Fitting a nanobody to a Wenyingzhuangia glyoxalase

This site on the Wenyingzhuangia glyoxalase mixes aromatic and aliphatic side chains with charged and polar ones, across helices and their connecting loops. A binder has to cover the oily surface without stranding the polar groups away from water or a partner. All structures and binding outcomes here are predictions from modelled interfaces, not measurements.

Target sequence: MQNKQSLRPVITTAEINEHTSATEKFQNTVLRPVIKMQHHIIIALFNSYLKHSDFDINTLEKDKRMEFLKTVVSRNQHMRNQYVGIVSGMFTDEEFDHYLTNPAEYGRRIIQIIGQRLQDSY

Starting nanobody: EVQLVESGGGLVQPGGSLRLSCAASDYTVVFVGMGWYRQAPGKGREFVAAITYRGRTEYADSVKGRFTISRDNSKNTVYLQMNSLRAEDTAVYYCAASLVRVGEPDYWGQGTQVTVSS

Predicted complex (target, then binder):
């Protein structure tokens, strides 16, 4: 058994059954647990960007802050690539092979989940 | 898609003034930095001025005291007031906007020509 899988949290809200698509199954059994496991690193990287920008996110109205947090990772290519790398680097070889069957879709889902996590954290 | 649209360029005599404007097509996007770069014929693109979301400014040494950058966050627009223009200010001026790092523009305008000649 690979150590990567043993470090992952249980996601109690995920629903998996015989009718769940392969894409949704991968999201709920791999993407969400990996992203949750990596929470501290995800936040630390984001705080590093804010610190270097001389930008106080608290000066934004809540609606603008939420929109910024929702979209900045997807709109900035360097941030997007870093976050996809952080998450996909924790996949097993088999999981990474599956990721490569639809990397654009899985990349988009990774960024969506990270965007929600950022909104929940600030 | 976010686009930056410059205006205000033109022909002016030495010592004259021009005011450049640049509006982002999506007023809801937050840019931590906006600014201006310029490129004269046969030269590389050079930094002119930048302004943060909070209004802190930075200028190239060659324009300090003559150029003033400002922004209106509600219109997602940046301005460059250029006074005491000199022939060496002749260039294409590009608007730039940064999503997360002021010195790393994510978006560029098409450019507007400024020509300073007698």
């Amino acid at each position: 058994m690979q150590n990567k899988q043993s470090l992952r949290p249980v996601i109690t809200t995920a629903e998996i059954n015989e009718h769940t698509s392969a894409t949704e199954k991968f999201q709920n059994t791999v993407l969400r647990p990996v992203i949750k496991m990596q929470h501290h690193i995800i936040i630390a990287l984001f705080n590093s960007y804010l610190k270097h920008s001389d930008f106080d996110i608290n000066t934004l109205e809540k609606d603008k802050r939420m929109e910024f947090l929702k979209t900045v990772v997807s709109r900035n290519q360097h941030m997007r690539n870093q976050y996809v790398g952080i998450v996909s680097g924790m996949f097993t070889d088999e999981e990474f092979d599956h990721y490569l069957t639809n990397p654009a879709e899985y990349g988009r889902r990774i960024i969506q989940i990270i965007g929600q996590r950022l909104q929940d954290s600030y | 898609e976010v686009q930056l649209v410059e205006s205000g360029g033109g022909l002016v005599q030495p010592g004259g003034s021009l005011r450049l404007s640049c509006a982002a097509s999506d007023y809801t996007v937050v840019f931590v930095g906006m600014g201006w770069y310029r490129q004269a014929p046969g030269k590389g693109r050079e930094f002119v001025a930048a302004i943060t979301y909070r209004g802190r400014t930075e200028y190239a040494d060659s324009v300090k005291g003559r150029f003033t950058i400002s922004r209106d966050n509600s219109k997602n627009t940046v301005y460059l007031q250029m006074n005491s223009l000199r022939a060496e200010d002749t260039a294409v001026y590009y608007c730039a906007a940064s999503l997360v790092r002021v010195g790393e523009p994510d978006y560029w305008g098409q450019g507007t020509q400024v020509t300073v000649s007698s």

Numbering is sequential along each chain, not by an antibody scheme. Initially, the binder's CDR1 loop covers target Phe55, Leu60 and Phe68, CDR2 reaches target Asp54, and CDR3 lies across target Tyr49, Val72 and Arg75. Each variant mutates the template, meaning the best nanobody so far.

1. With Val32Leu/Leu99Met/Val102Thr in place, predicted binding is far stronger than for the starting design. In CDR1, Leu32 keeps valine's contacts with target Ser53, Phe55 and Phe68. In CDR3, Met99 adds target Phe68 and Val72 to its Arg75 contact, and Thr102 newly meets target Tyr49 and His78. Some packing by binder Val30 and Tyr53 goes, and the backbone hydrogen bond to target Ser53 passes from binder Val100 to Arg101. Broader CDR3 packing may explain the gain. This becomes the template.

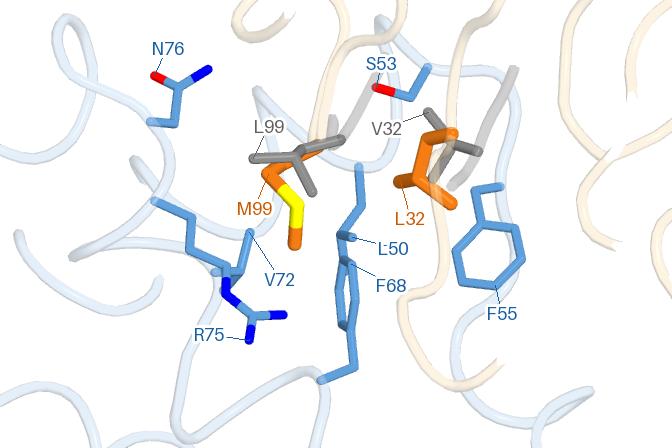
Leu99Met and Val32Leu near target Phe55, Phe68 and Val72, with old side chains gray, new ones orange and target residues blue. Here and below, any dashes link polar atoms that lie close in one sampled model; a bond that most other predictions lack is treated as absent in the text.

2. For Arg56Lys/Thr102Tyr/Tyr107Asp, we expect weaker binding than the template's. Binder Asp107 gains a salt bridge to target Arg75, and Tyr102 adds target His52, but CDR2 position 56 loses its salt bridge to target Asp54. Lysine keeps the charge, yet perhaps lacks arginine's reach. The template stays.

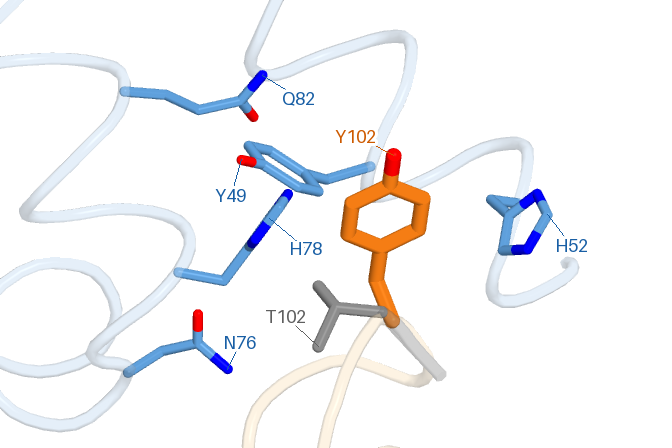
Thr102Tyr beside target Tyr49, His52 and His78.

3. If Val30Tyr/Arg54His/Val100Ser is engineered in, the target is predicted to find it a far looser partner. No reliable pose emerges. In the template, Val30 touches target Leu60, Lys64 and Phe68, and Val100 touches target Tyr49 and Met79. Tyrosine may crowd the first patch, while serine offers the second little nonpolar surface.

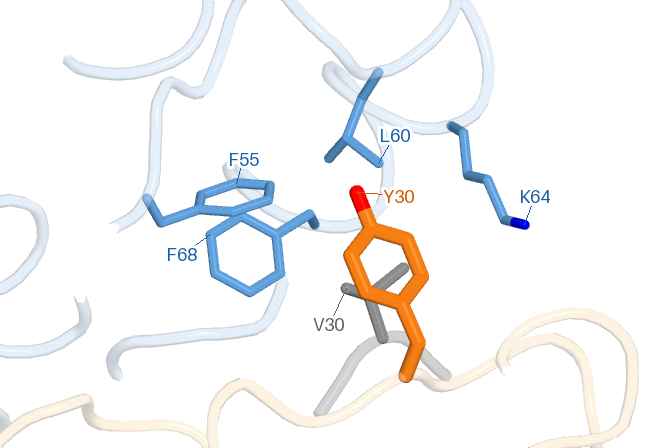
Val30Tyr overlaid on the template pose, near target Leu60, Lys64 and Phe68.

4. Mutant Val30Thr/Leu32Trp/Tyr107Thr; predicted binding greatly diminished. Its placement is uncertain, so the new contacts are unknown. Tryptophan may be too bulky for the space binder Leu32 occupies against target Phe55 and Phe68, and Thr30 brings a hydroxyl to a largely oily patch.

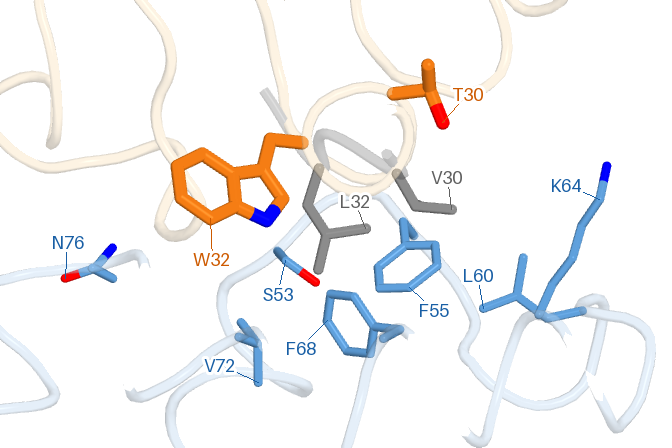
Leu32Trp and Val30Thr near target Phe55, Leu60 and Phe68.

5. With Tyr53Phe/Arg54Leu/Arg101Lys in place, computed binding is much weaker, and the nanobody cannot be placed with confidence. The original side chains rest on target Phe55, Asp54 and Ser53, respectively. Two mutations are conservative, while Arg54Leu removes a positive charge beside an acid, but the cause remains unresolved.

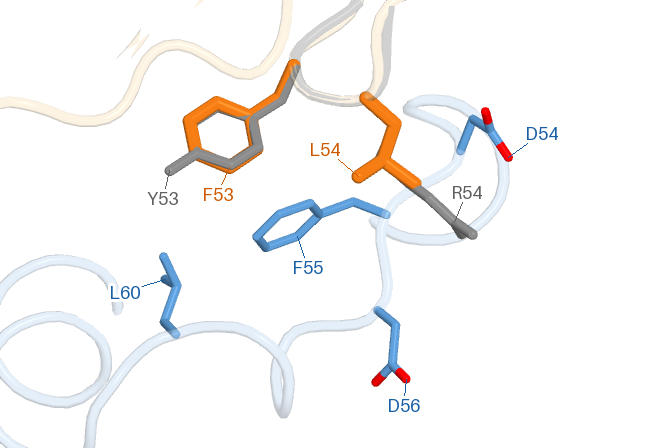
Arg54Leu and Tyr53Phe overlaid on the template pose, near target Asp54 and Phe55.

6. For Leu32Ile/Tyr53Leu/Val100Met, we expect binding far below the template's. There is no dependable structure to inspect. Binder Leu32 and Tyr53 both touch target Phe55 in the template, and Val100 meets target Tyr49 and Met79. All the replacements are hydrophobic, suggesting that shape matters as well as oiliness.

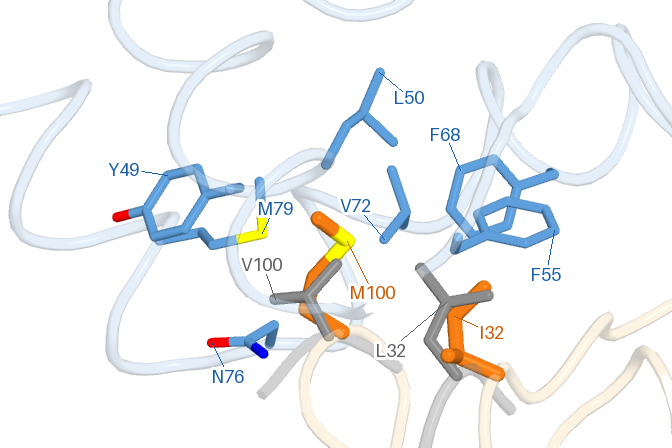
Val100Met and Leu32Ile near target Tyr49, Phe55 and Met79.

7. Engineering in Leu32Ile/Arg101Met/Thr102Gly gives a much looser predicted partner. Ile32 retains leucine's contacts. Met101 still engages target Ser53 but lacks arginine's hydrogen bond to the target His52 backbone. Gly102 gives up target Tyr49 and His78, and binder Arg54 leaves target Asp54. Lost packing and a floppier CDR3 could both contribute.

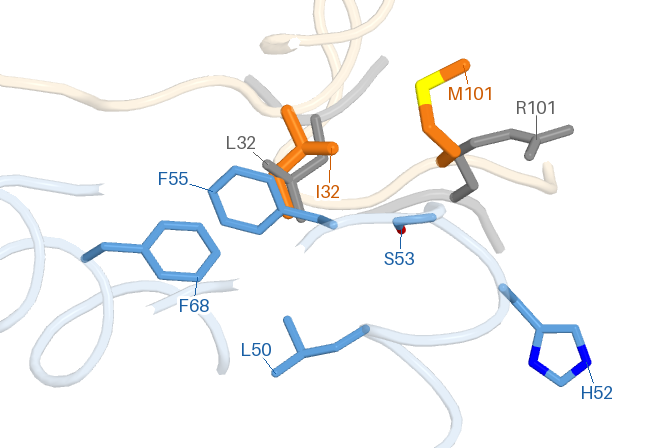
Leu32Ile and Arg101Met near target His52, Ser53 and Phe55.

8. Mutant Thr52Arg/Met99Glu/Tyr107Arg; modelled binding sharply reduced, with no trustworthy pose. Glutamate would put a charge where binder Met99 covers target Phe68 and Val72, probably at a cost in lost hydration. Binder Arg107 might also repel target Arg75, which the tyrosine only grazes.

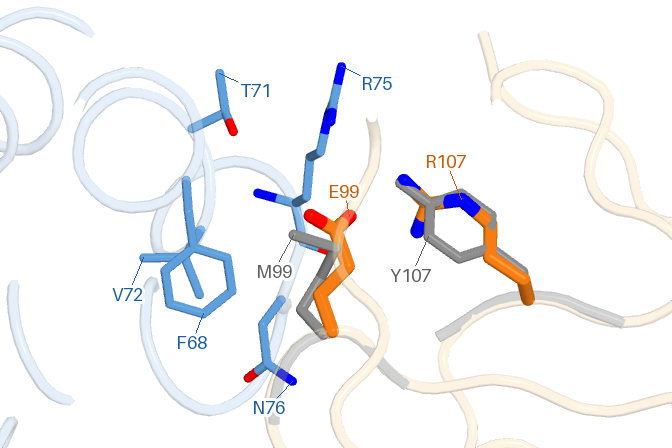
Met99Glu and Tyr107Arg overlaid on the template pose, near target Phe68, Val72 and Arg75.

9. With Arg54Ser/Val100Ile/Asp106Phe in place, predicted binding is far weaker. The complex is poorly defined, but phenylalanine cannot reproduce the hydrogen bond from binder Asp106 to target Asn76. Binder Ser54 may also be too short to lean on target Asp54 as arginine does.

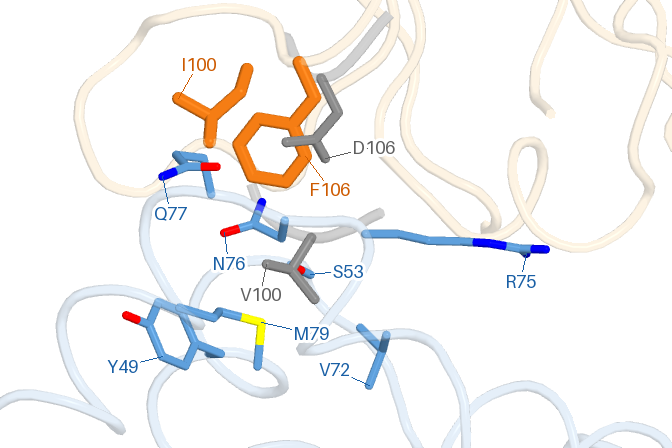
Val100Ile and Asp106Phe overlaid on the template pose, near target Tyr49, Asn76 and Met79.

10. For Leu32Ile/Tyr53Arg/Met99Leu, we expect much weaker binding. No convincing arrangement is found. Arg53 removes an aromatic neighbour of target Phe55, and position 99 reverts to leucine, which touches only target Arg75 in the starting design. Leu32Ile again accompanies a large loss, though never on its own.

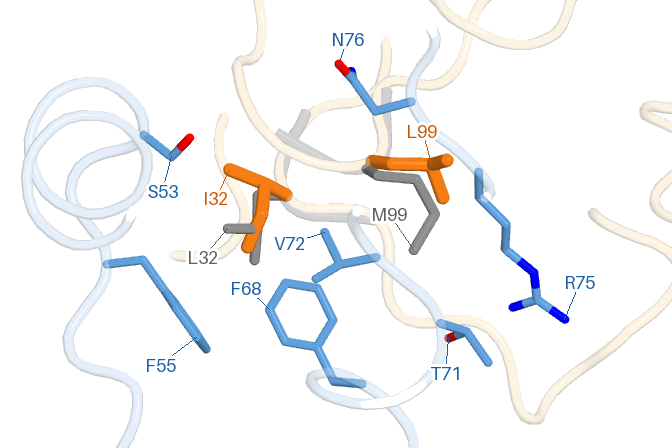
Met99Leu and Leu32Ile overlaid on the template pose, near target Phe55, Phe68 and Arg75.

11. If Tyr53Val/Arg54Lys/Thr102Gly is introduced, the nanobody is a far looser predicted partner, with an uncertain orientation. Valine shrinks the side chain facing target Phe55, and glycine deletes the one facing target Tyr49 and His78. Thinner packing in both CDR2 and CDR3 is a plausible cause.

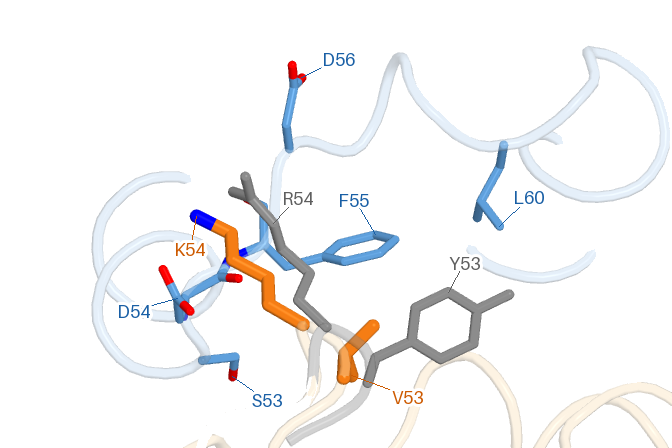
Tyr53Val and Arg54Lys overlaid on the template pose, near target Asp54 and Phe55.

12. Mutant Val29Leu/Arg54Tyr/Ser98Glu; predicted binding enhanced. Where arginine leans on target Asp54, binder Tyr54 lies against target Phe55 and Thr59, hydrogen bonding to that threonine and the target Asp56 backbone. A ring bearing a hydroxyl seems well suited to this mixed surface. The longer Leu29 settles against target Arg75, and binder Glu104 gains packing and a hydrogen bond with target His78. Glu98, like serine, makes no lasting contact. All three mutations enter the template.

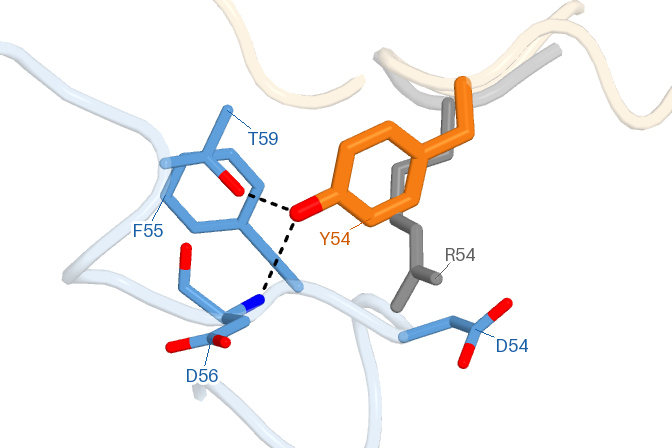
Arg54Tyr beside target Phe55, Asp56 and Thr59.

13. With Tyr53Ser/Tyr54Thr/Met99Ser in place, computed binding is far weaker than for the new template. No reliable complex results. Small polar side chains probably cannot replace the tyrosine rings on target Phe55 or the methionine across target Phe68, Val72 and Arg75.

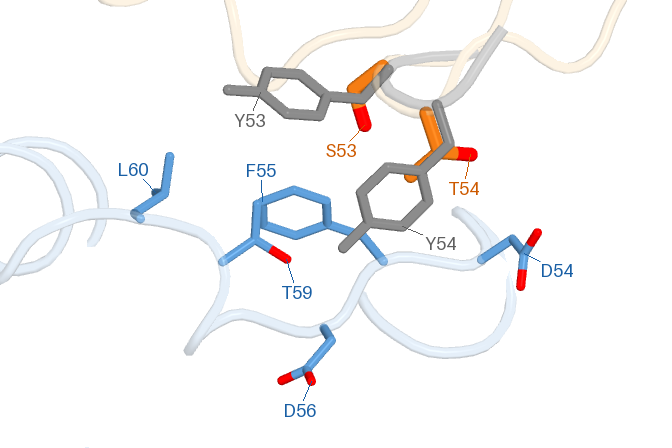
Tyr54Thr and Tyr53Ser overlaid on the template pose, near target Phe55, Asp56 and Thr59.

14. For Leu32Asp/Arg56Lys/Arg101Phe, we expect a large drop in binding. With the pose in doubt, only the template offers clues. Binder Asp32 would press a carboxylate against target Phe55 and Phe68, and Lys56 may again forfeit the salt bridge to target Asp54.

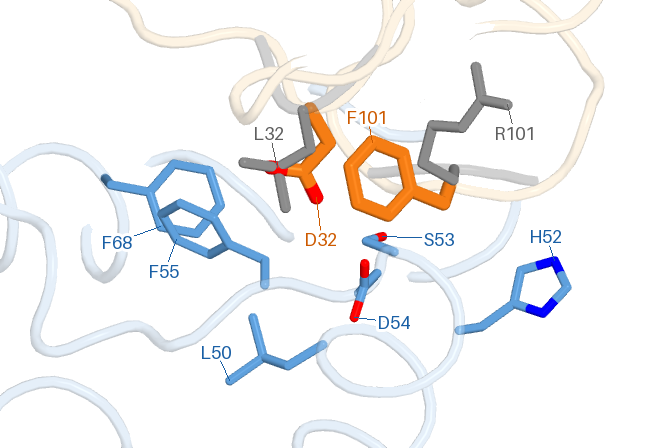
Leu32Asp and Arg101Phe overlaid on the template pose, near target Ser53, Phe55 and Phe68.

15. Introducing Tyr54Arg/Met99Leu/Thr102Val makes a much looser predicted partner, and the pose shifts. Binder Arg54 forms a salt bridge with target Asp54 but surrenders tyrosine's contacts. Leu99 misses target Phe68, while Val102 keeps threonine's partners. Binder Val100 also leaves target Tyr49, and Glu104 leaves target His78. The new charge pair apparently cannot repay these losses.

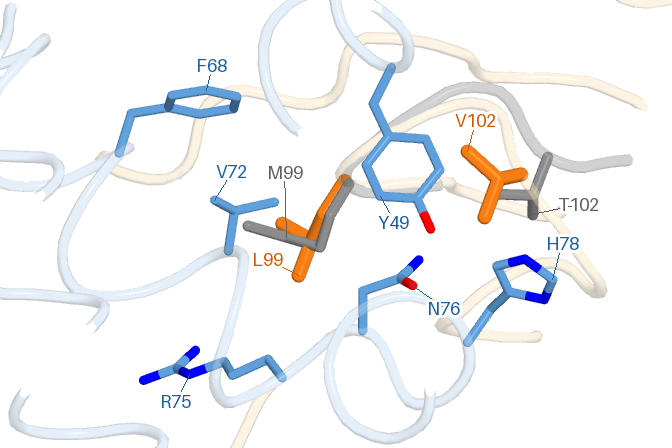
Met99Leu and Thr102Val near target Tyr49, Phe68, Val72 and His78.

16. Mutant Val30Trp/Met99Trp/Arg101His; modelled binding greatly diminished. Trp30 adds target Phe55 and Lys64, Trp99 trades target Phe68 for Tyr49 and Asn76, and His101 still hydrogen bonds to target His52 and Ser53. The nanobody shifts, gaining polar links to target Arg75 but pulling binder Leu32 off all its partners. The bulky rings may prop the interface apart there.

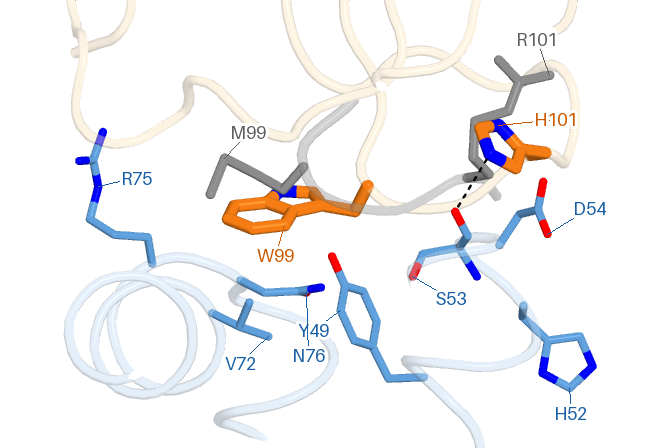
Met99Trp and Arg101His near target Tyr49, His52 and Arg75, with the template binder overlaid on the new pose.

17. With Leu32Lys/Tyr53Phe/Tyr54Phe in place, predicted binding is far weaker, and no credible pose appears. Lysine would bring charge to target Phe55 and Phe68, as aspartate would in variant 14. Binder Phe54 also lacks the hydroxyl that tyrosine can offer target Asp56 and Thr59. Either change could contribute.

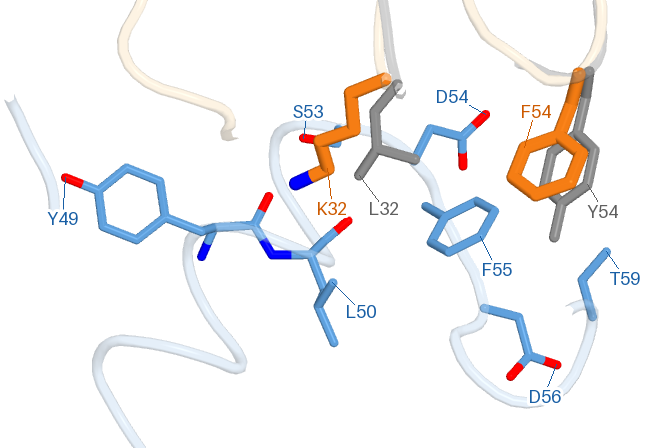
Tyr54Phe and Leu32Lys overlaid on the template pose, near target Phe55, Asp56 and Thr59.

18. For Glu58Asn/Arg101Val/Glu104Asp, we expect stronger binding than the template's. Val101 keeps the packing and backbone hydrogen bond with target Ser53 but drops the bond to target His52. Asp104 holds target His78 as glutamate does, and binder position 58 has no persistent contact before or after. The contacts do not explain the gain. All three mutations are kept.

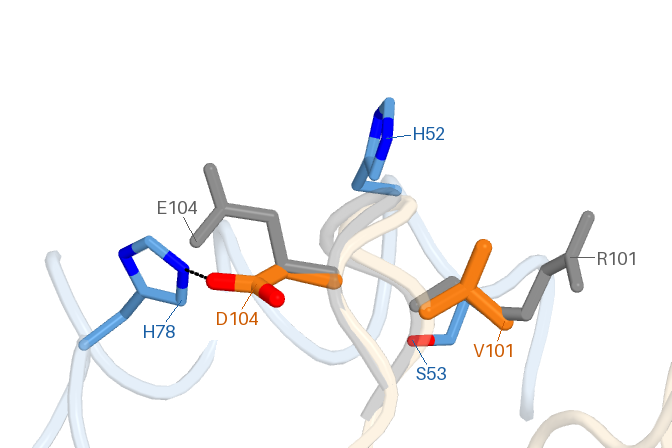
Arg101Val and Glu104Asp beside target His52, Ser53 and His78.

The best design is variant 18, which also carries the mutations of variants 1 and 12. Its interface is confidently modelled, and its predicted binding is far stronger than the starting nanobody's.

Final sequence: EVQLVESGGGLVQPGGSLRLSCAASDYTLVFLGMGWYRQAPGKGREFVAAITYYGRTNYADSVKGRFTISRDNSKNTVYLQMNSLRAEDTAVYYCAAEMVVTGDPDYWGQGTQVTVSS

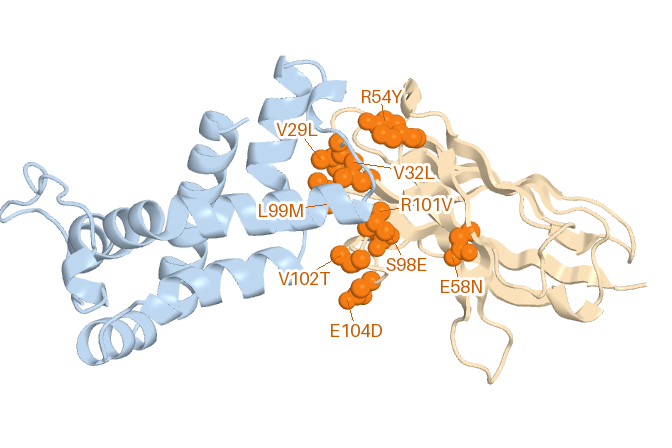
The final complex, with the target pale blue, the binder pale orange and side chains that differ from the start as orange spheres.

The predictions favor moderately sized nonpolar side chains at the centre of this interface, although mutations made in groups leave each individual preference an inference. Binder Val30 and Leu32 together cover target Phe55, Leu60 and Phe68. Binder Met99 spans target Phe68, Val72 and Arg75, and binder Val100 meets target Tyr49 and Met79.

Around that centre, they favor packing combined with polar partners. In CDR2, this means Tyr53 and Tyr54 on target Phe55, the latter also hydrogen bonding nearby, and Arg56 paired with target Asp54. In CDR3, Thr102 covers target Tyr49 and His78, while Asp104 and Asp106 hydrogen bond to target His78 and Asn76, respectively. Binder position 101 bonds to target Ser53 through its backbone and need not be arginine. Target Arg75 takes packing from binder Leu29 and a hydrogen bond from binder Tyr107.

On the binder, the predictions argue against charge at 32 or 99, bulky rings at 30, 32 or 99, lysine at 56, and trimming away the side chains at 53, 54 or 102. New contacts appear to be of little value when they displace the central packing.